An arginine in a cysteine-bearing loop, held by two acidic side chains of the starting binder, was the most distinctive residue of this site on a (2Fe-2S)-binding protein from the Terrabacteria group. The binder was a helical minibinder of 85 residues. All structures were predicted, and every binding outcome was computed from them rather than measured.

Target sequence: MATIIAEGKTFEAADGTRLVNAIEDAGIDILHRCGGNARCTTCRVTFNSGEPTSFHPREKAKLESSDNVGNFRLSCHILCEGTMDVNVRQTMAGTGLDDPGSRPSDEIPADD

Starting binder: MSDKEKIKIILDWMDDPKSAFKNSSPEEREKFLEVLREFFPDYPEYIERVARAIDEGDVKKIEEAIDELFDKAGKEFNKLLDKYL

Computed backbone of the complex, before any changes:
Amino acid sequence: MATIIAEGKTFEAADGTRLVNAIEDAGIDILHRCGGNARCTTCRVTFNSGEPTSFHPREKAKLESSDNVGNFRLSCHILCEGTMDVNVRQTMAGTGLDDPGSRPSDEIPADD
Amino acid sequence: MSDKEKIKIILDWMDDPKSAFKNSSPEEREKFLEVLREFFPDYPEYIERVARAIDEGDVKKIEEAIDELFDKAGKEFNKLLDKYL
Repeated sequence: MATIIAEGKTFEAADGTRLVNAIEDAGIDILHRCGGNARCTTCRVTFNSGEPTSFHPREKAKLESSDNVGNFRLSCHILCEGTMDVNVRQTMAGTGLDDPGSRPSDEIPADD
Repeated sequence: MSDKEKIKIILDWMDDPKSAFKNSSPEEREKFLEVLREFFPDYPEYIERVARAIDEGDVKKIEEAIDELFDKAGKEFNKLLDKYL
């Protein structure tokens, strides 16, 4: 089990759960406007602690192409582990969008 | 149309290009292309690939063309997100 802290809430998620899904299941209105495909960057988070040192290849490529390496991480391509304390950077309430996007699949899509 | 509404159109096509294509009228498809040209004026070749894929009705090519545009214009798109979201 992983412990997640986000938006003033503390909740548990199974190890290997996509971080974006754990945050949404806790009732936080995080955006994922490409459906969790590392395309739109609306699932962006920053870490207070527990940031993984590795990057999924799709996350890294998108952060590089958008010049955002070091600015935020993509929660749709981070798997829950340990204790993760995050700031959700884009929400429906904060942006005024009325649709968070398609629910990301339970597993990060296979490469190719 | 407000800039936030225009950004929402882009996000809908990034989210599910199959549904965006199948559920859109020709006028809505032309609106999408107008929004792309407005926000990404430096990428006309990539926008024309999107337009051609839409004209062909080939959802796989639409998805690929959208991905290529936003891989190339990633900085510009993220500036729009920062400004309007």

That arginine, target R39, formed salt bridges with E63 and D67 on binder helix 5. Further along the helix, D71 paired with target K62, N78 hydrogen-bonded to target T41, R44 and N68, and D82 paired with target R44. On binder helix 1, L11, D12 and D15 gathered around target R33, while M14 lay against target R39 and C40. Each variant was made from the best design so far and compared with it.

N78→H + L81→Y + L85→S was predicted to bind much more weakly than the start. The mutations replaced the binder's hydrogen-bonding asparagine, enlarged a leucine that grazed the target around T42 and R44, and removed the leucine resting on target T95 and L97. The variant could not be placed reliably on the target, so its contacts were unknown, and no single mutation could be blamed.

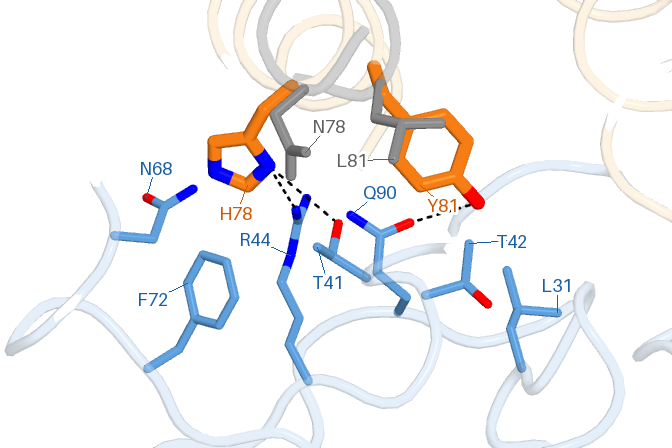
N78→H and L81→Y near target T41, T42, R44 and N68, with old side chains in gray, new ones in orange and target residues in blue. Throughout, dashed lines are the polar contacts of just the one model drawn; the text follows the consensus of the predictions, so the two can differ.

N78→D alone was predicted to diminish binding sharply, leaving no dependable model of the complex. Aspartate has nearly the shape of asparagine, but it carries a charge and lacks the amide's hydrogen-bond donor. The site formed by target T41, R44 and N68 therefore seemed to prefer the neutral amide, despite the arginine's positive charge.

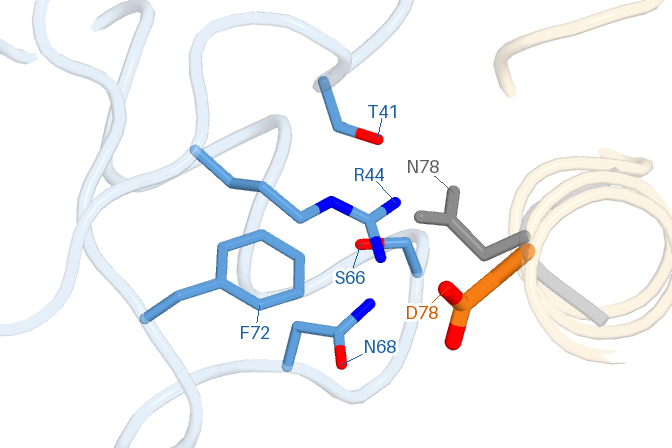
N78→D, overlaid on the earlier design's pose, with target T41, R44, S66 and N68.

D15→E + N78→Y was predicted to bind more weakly. The longer E15 kept the hydrogen bonds to target S102 and gained a salt bridge with target R33, but also approached the like charge of target D99. Y78 lay against target R44, N68 and F72 without the asparagine's hydrogen bonds. Either the repulsion or the lost bonds could have outweighed the new salt bridge.

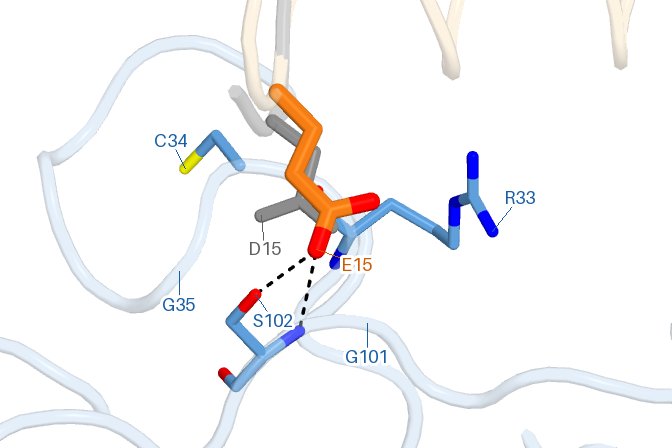
D15→E beside target R33, C34, G101 and S102.

For D15→Q + G74→S, the prediction was also weaker binding. Q15 hydrogen-bonded to target R33 but let go of target S102. On helix 5, S74 added a hydrogen bond to target S65 where glycine had hardly made contact, while binder L85 slipped off target L97. Losing the S102 bonds was a plausible cost, although the two mutations were not separated.

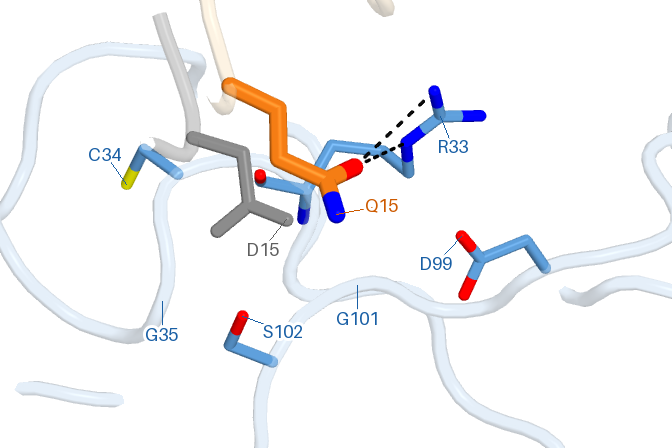
D15→Q with target R33, D99, G101 and S102.

M14→F + D15→E + E63→W was predicted to diminish binding greatly. Two of the mutations put bulky rings where the binder had met target R39: one replaced the flexible methionine lying on target R39 and C40, and the other replaced a salt-bridging glutamate. No trustworthy bound arrangement emerged to show where the rings went.

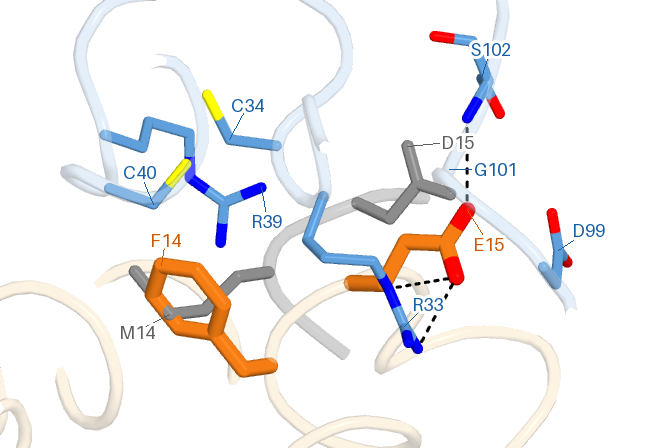
M14→F and D15→E among target R33, R39, C40, D99 and S102.

M14→F + D15→E, with E63 left intact, was likewise predicted to bind far more weakly and had no settled position on the target. The tryptophan was thus not needed for the loss. Since E15 had already appeared in a variant that still docked, suspicion fell on the rigid phenylalanine, which may fit target R39 and C40 less well than methionine.

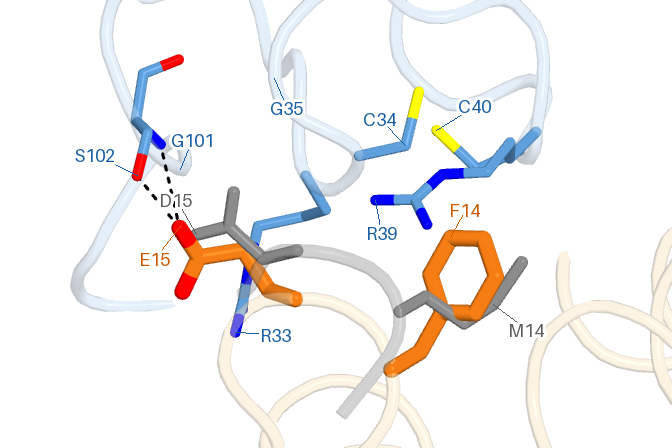
M14→F and D15→E with target R33, G35, R39, C40 and S102.

D12→E + D15→S + K75→H brought a large drop in predicted binding. It lengthened the acid paired with target R33, shortened the side chain bonded to target S102, and replaced the lysine lying along target S66 and D67. The modelled complex was too uncertain to tell which change mattered.

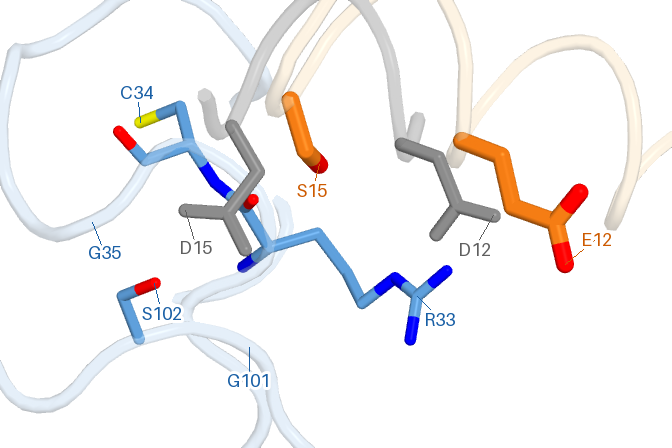
D12→E and D15→S near target R33, G101 and S102.

K4→R + L11→D + M14→E was predicted to bind much more weakly. Binder K4 had hydrogen-bonded to the backbone of target T95, while L11 and M14 had offered nonpolar surfaces to target R33 and R39. Acids might look like natural partners for those arginines, yet no convincing complex formed. One reading was that these positions needed to pack against the arginines more than to balance their charge.

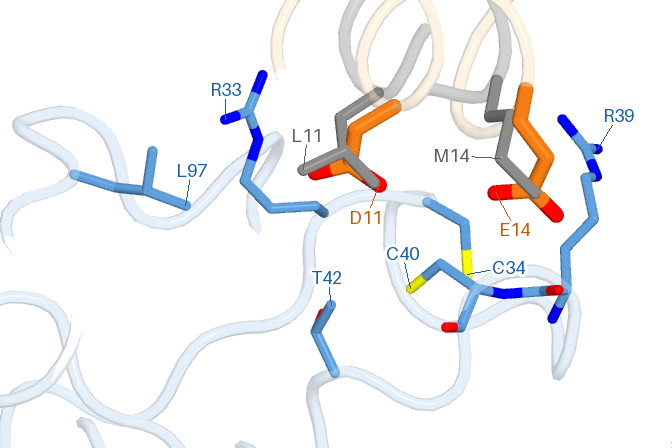
L11→D and M14→E, overlaid on the earlier design's pose, with target R33, R39 and C40.

F70→S + D71→F + F77→M was predicted to bind more tightly and became the best design so far. F71 exchanged a salt bridge with target K62 for packing across R58, A61 and K62 on a target helix, where an alanine and the carbon stems of two basic residues can support a ring. Binder F70 had only brushed target K62; S70 made a backbone hydrogen bond to it and touched target R39. M77 gave up the contact with target C40.

Elsewhere, binder D67 gained a salt bridge with target R58, and binder D15 and K75 formed backbone-to-backbone hydrogen bonds with target R33 and S65, respectively. Moving the ring along by one position may have seated helix 5 better, but the gain belonged to the three mutations together.

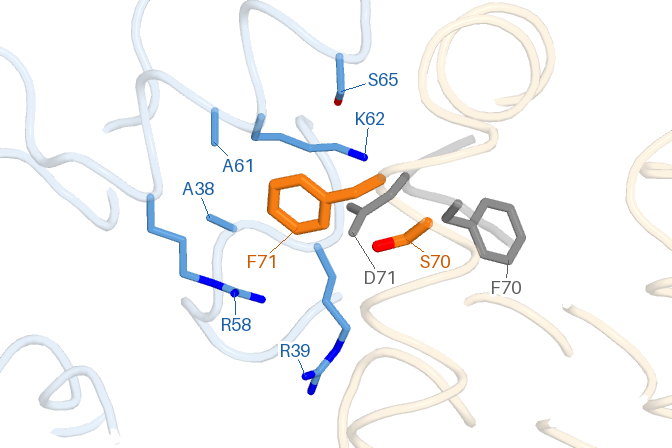
F70→S and D71→F facing target R39, R58, A61 and K62.

On this new background, D15→A + N78→D was predicted to diminish binding severely, and no reliable pose was found. Alanine removed the carboxylate from a residue that had hydrogen-bonded to target G35 and S102. Aspartate at 78 had already been damaging by itself, so the alanine's share remained unclear.

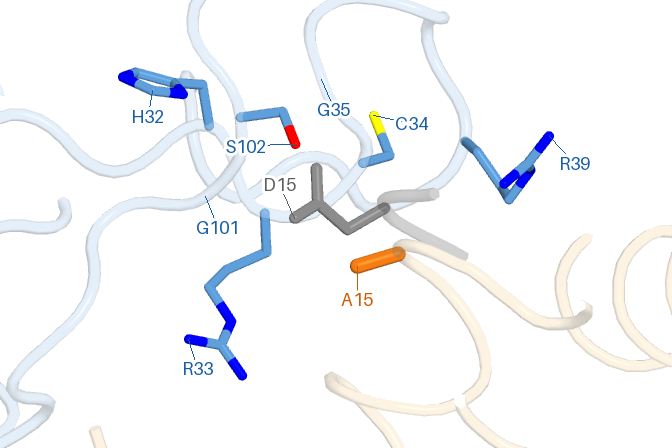
D15→A beside target R33, G35, G101 and S102.

E63→D was predicted to boost binding and was carried forward. The shorter acid kept the salt bridge with target R39, while binder D15 lost its hydrogen bonds to the backbone of target R33 and G35, and binder S70 no longer touched target R39. These contacts did not explain the gain, though a less flexible side chain may cost less to hold in place.

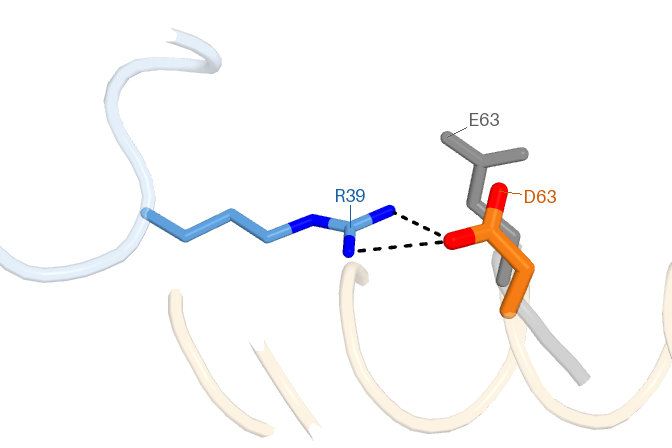
E63→D next to target R39.

D63→F + K75→R + N78→D was predicted to bind far more weakly. F63 leaned on target R39 without pairing with its charge, and R75 lost the salt bridge that the lysine had by then formed with target D67. D78 made a salt bridge with target R44 and kept a hydrogen bond to target N68, but that attractive-looking pair did not rescue the combination.

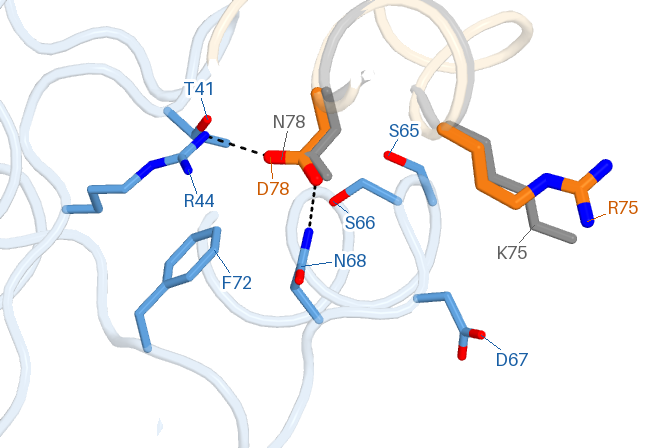
K75→R and N78→D with target R44, S65, S66, D67 and N68.

Weaker binding was predicted for N78→H + L85→Y. H78 hydrogen-bonded to target T41 and pressed against target R44 and F72, but lacked the asparagine's bonds to target R44 and N68. Y85 covered target T95 and L97 as leucine had. Several contacts appeared elsewhere, including binder F71 against target A38, so the altered bonding at 78 seemed the likelier cost.

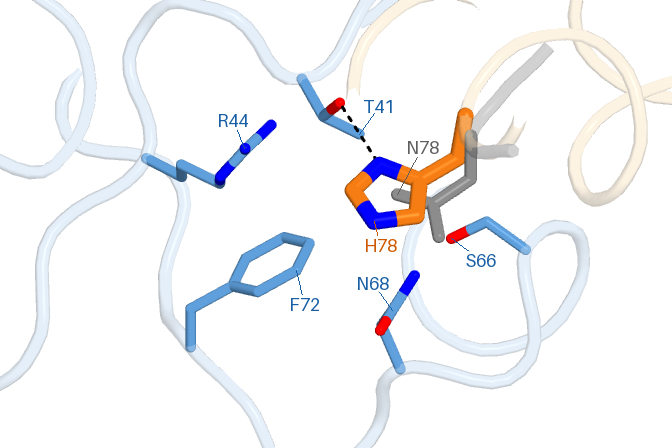
N78→H among target T41, R44, N68 and F72.

F71→M was predicted to diminish binding. Methionine still reached target A61 and K62 but no longer met target R58. As a lone mutation, it indicated that hydrophobicity was only part of the requirement, and that the broad phenyl ring probably covered this stretch of target helix better than a narrow chain.

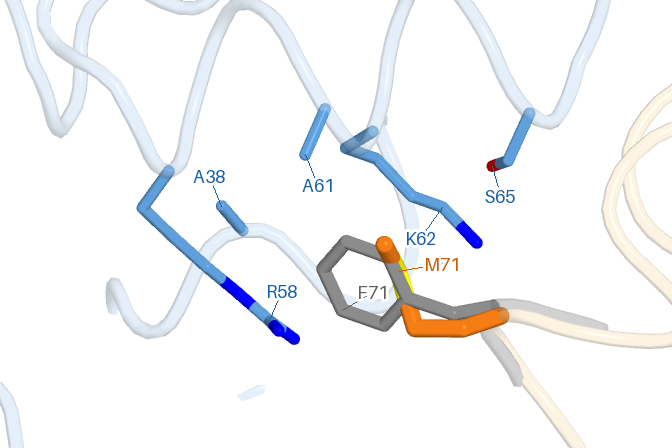
F71→M facing target R58, A61 and K62.

D15→N + F71→Y + G74→A was predicted to bind more weakly. N15 kept the bonds to target S102 and removed a negative charge near target D99. Y71 retained the ring's packing and added hydrogen bonds to target A38 and R58, and A74 settled against target S65 and S66. However, binder K75 lost both its backbone bond to target S65 and its salt bridge with target D67. Both variants that added a side chain at 74 had fared worse, suggesting, without isolating the effect, that glycine allowed a useful close approach.

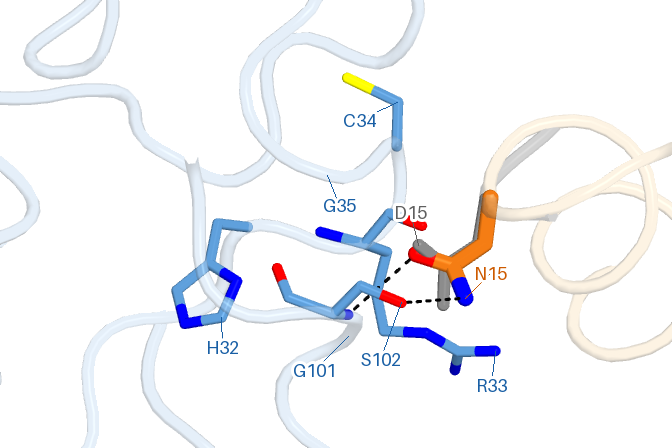
D15→N near target R33, G35, G101 and S102.

S19→R + K75→V was predicted to bind more tightly, making it the best design so far. V75 kept the backbone bond to target S65 and the packing on target S66, while giving up the salt bridge with target D67. R19, on binder helix 2, just reached target S102, where serine had made no lasting contact, and binder F71 now also touched target R39. The source of the gain was not evident, but the salt bridge at 75 was dispensable in this pairing.

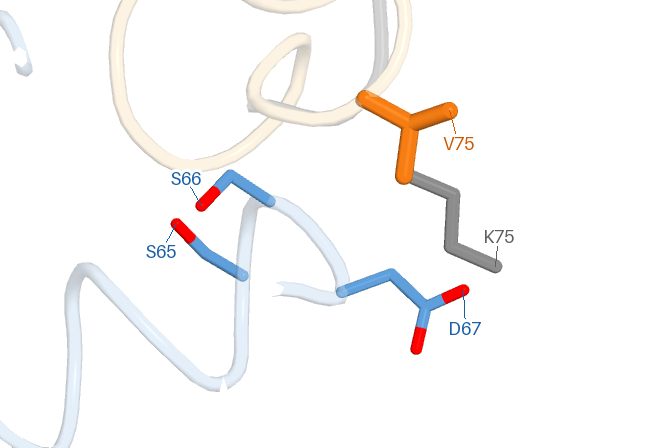
K75→V alongside target S65, S66 and D67.

L11→Q alone was predicted to diminish binding greatly. Glutamine still lay against target R33 and even added a hydrogen bond to it, while binder F71 lost its contact with target R39. The contacts gave little reason for so large a fall. Together with the earlier variant carrying aspartate here, it suggested that position 11 needed a nonpolar side chain, perhaps because a polar group pays too much to shed its water.

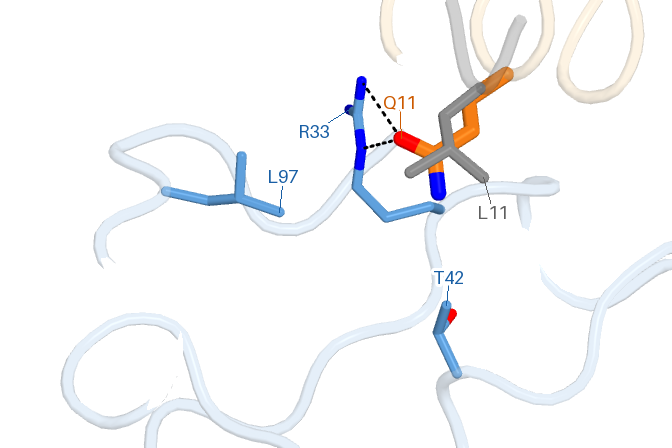
L11→Q with target R33, T42 and L97.

D12→E + F71→V + N78→Q was predicted to bind much more weakly. E12 kept the aspartate's salt bridge with target R33. The small V71 lost all the ring's packing and merely grazed target S65, and the longer amide of Q78 bonded to target T41 in place of R44 and N68. Binder L81 also left target T42. The helix 5 mutations were therefore the more likely causes.

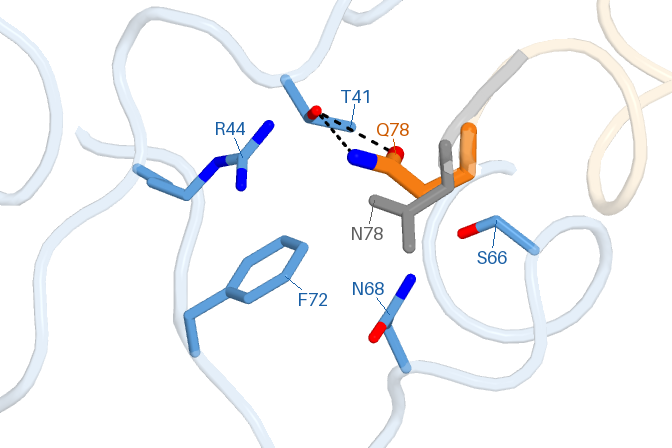
N78→Q among target T41, R44, S66 and N68.

For D15→A + E27→K + N78→D, predicted binding was again far weaker. A15 touched target C34 but lost the hydrogen bonds to target R33 and S102. Position 27, on binder helix 3, had no stable contact with the target before or after. D78 again paired with target R44, yet every variant carrying it had suffered a large loss.

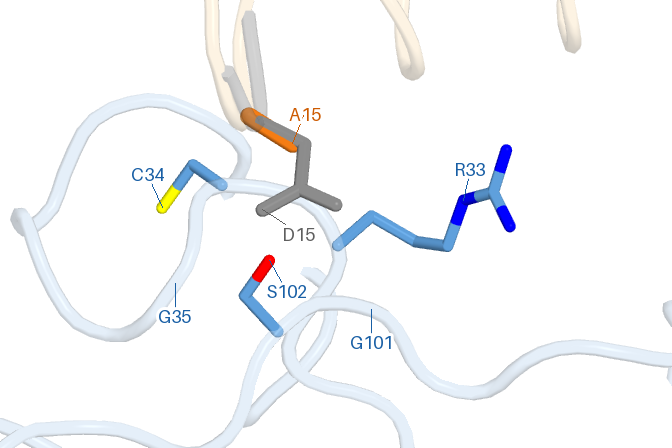
D15→A with target R33, C34, G101 and S102.

The best design overall combined S19→R + E63→D + F70→S + D71→F + K75→V + F77→M, and was predicted to bind much more tightly than the start, with a confidently modelled interface.

Final binder: MSDKEKIKIILDWMDDPKRAFKNSSPEEREKFLEVLREFFPDYPEYIERVARAIDEGDVKKIDEAIDELSFKAGVEMNKLLDKYL

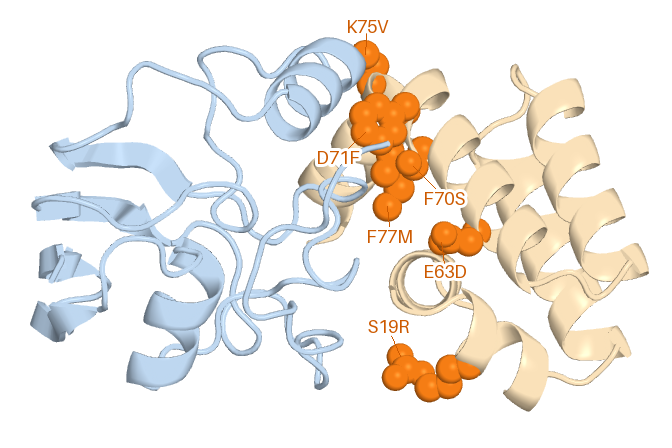
The whole final complex, with the target in pale blue, the binder in pale orange and the side chains that differ from the start as orange spheres.

The predictions favored an interface carried by binder helices 1 and 5. On helix 1, they preferred nonpolar leucine at 11 against target R33. The best design also kept D12 paired with that arginine, flexible M14 on target R39 and C40, and D15 hydrogen-bonded to target S102, although these three were only ever mutated in combinations. On helix 5, single mutations supported a short acid at 63 for target R39, a phenyl ring at 71 across target R58, A61 and K62, and a short neutral amide at 78 for target R44 and N68. Serine at 70, glycine at 74 and valine at 75 had less direct support, and the salt bridges of binder D67 and D82 were retained without being tested.

The predictions argued against polar residues at 11, smaller side chains at 71 and an acid at 78, and more tentatively against larger residues at 78 or replacements at 14 and 15. They favored preserving close packing and the existing hydrogen bonds, since an extra salt bridge or hydrogen bond repeatedly came with weaker predicted binding.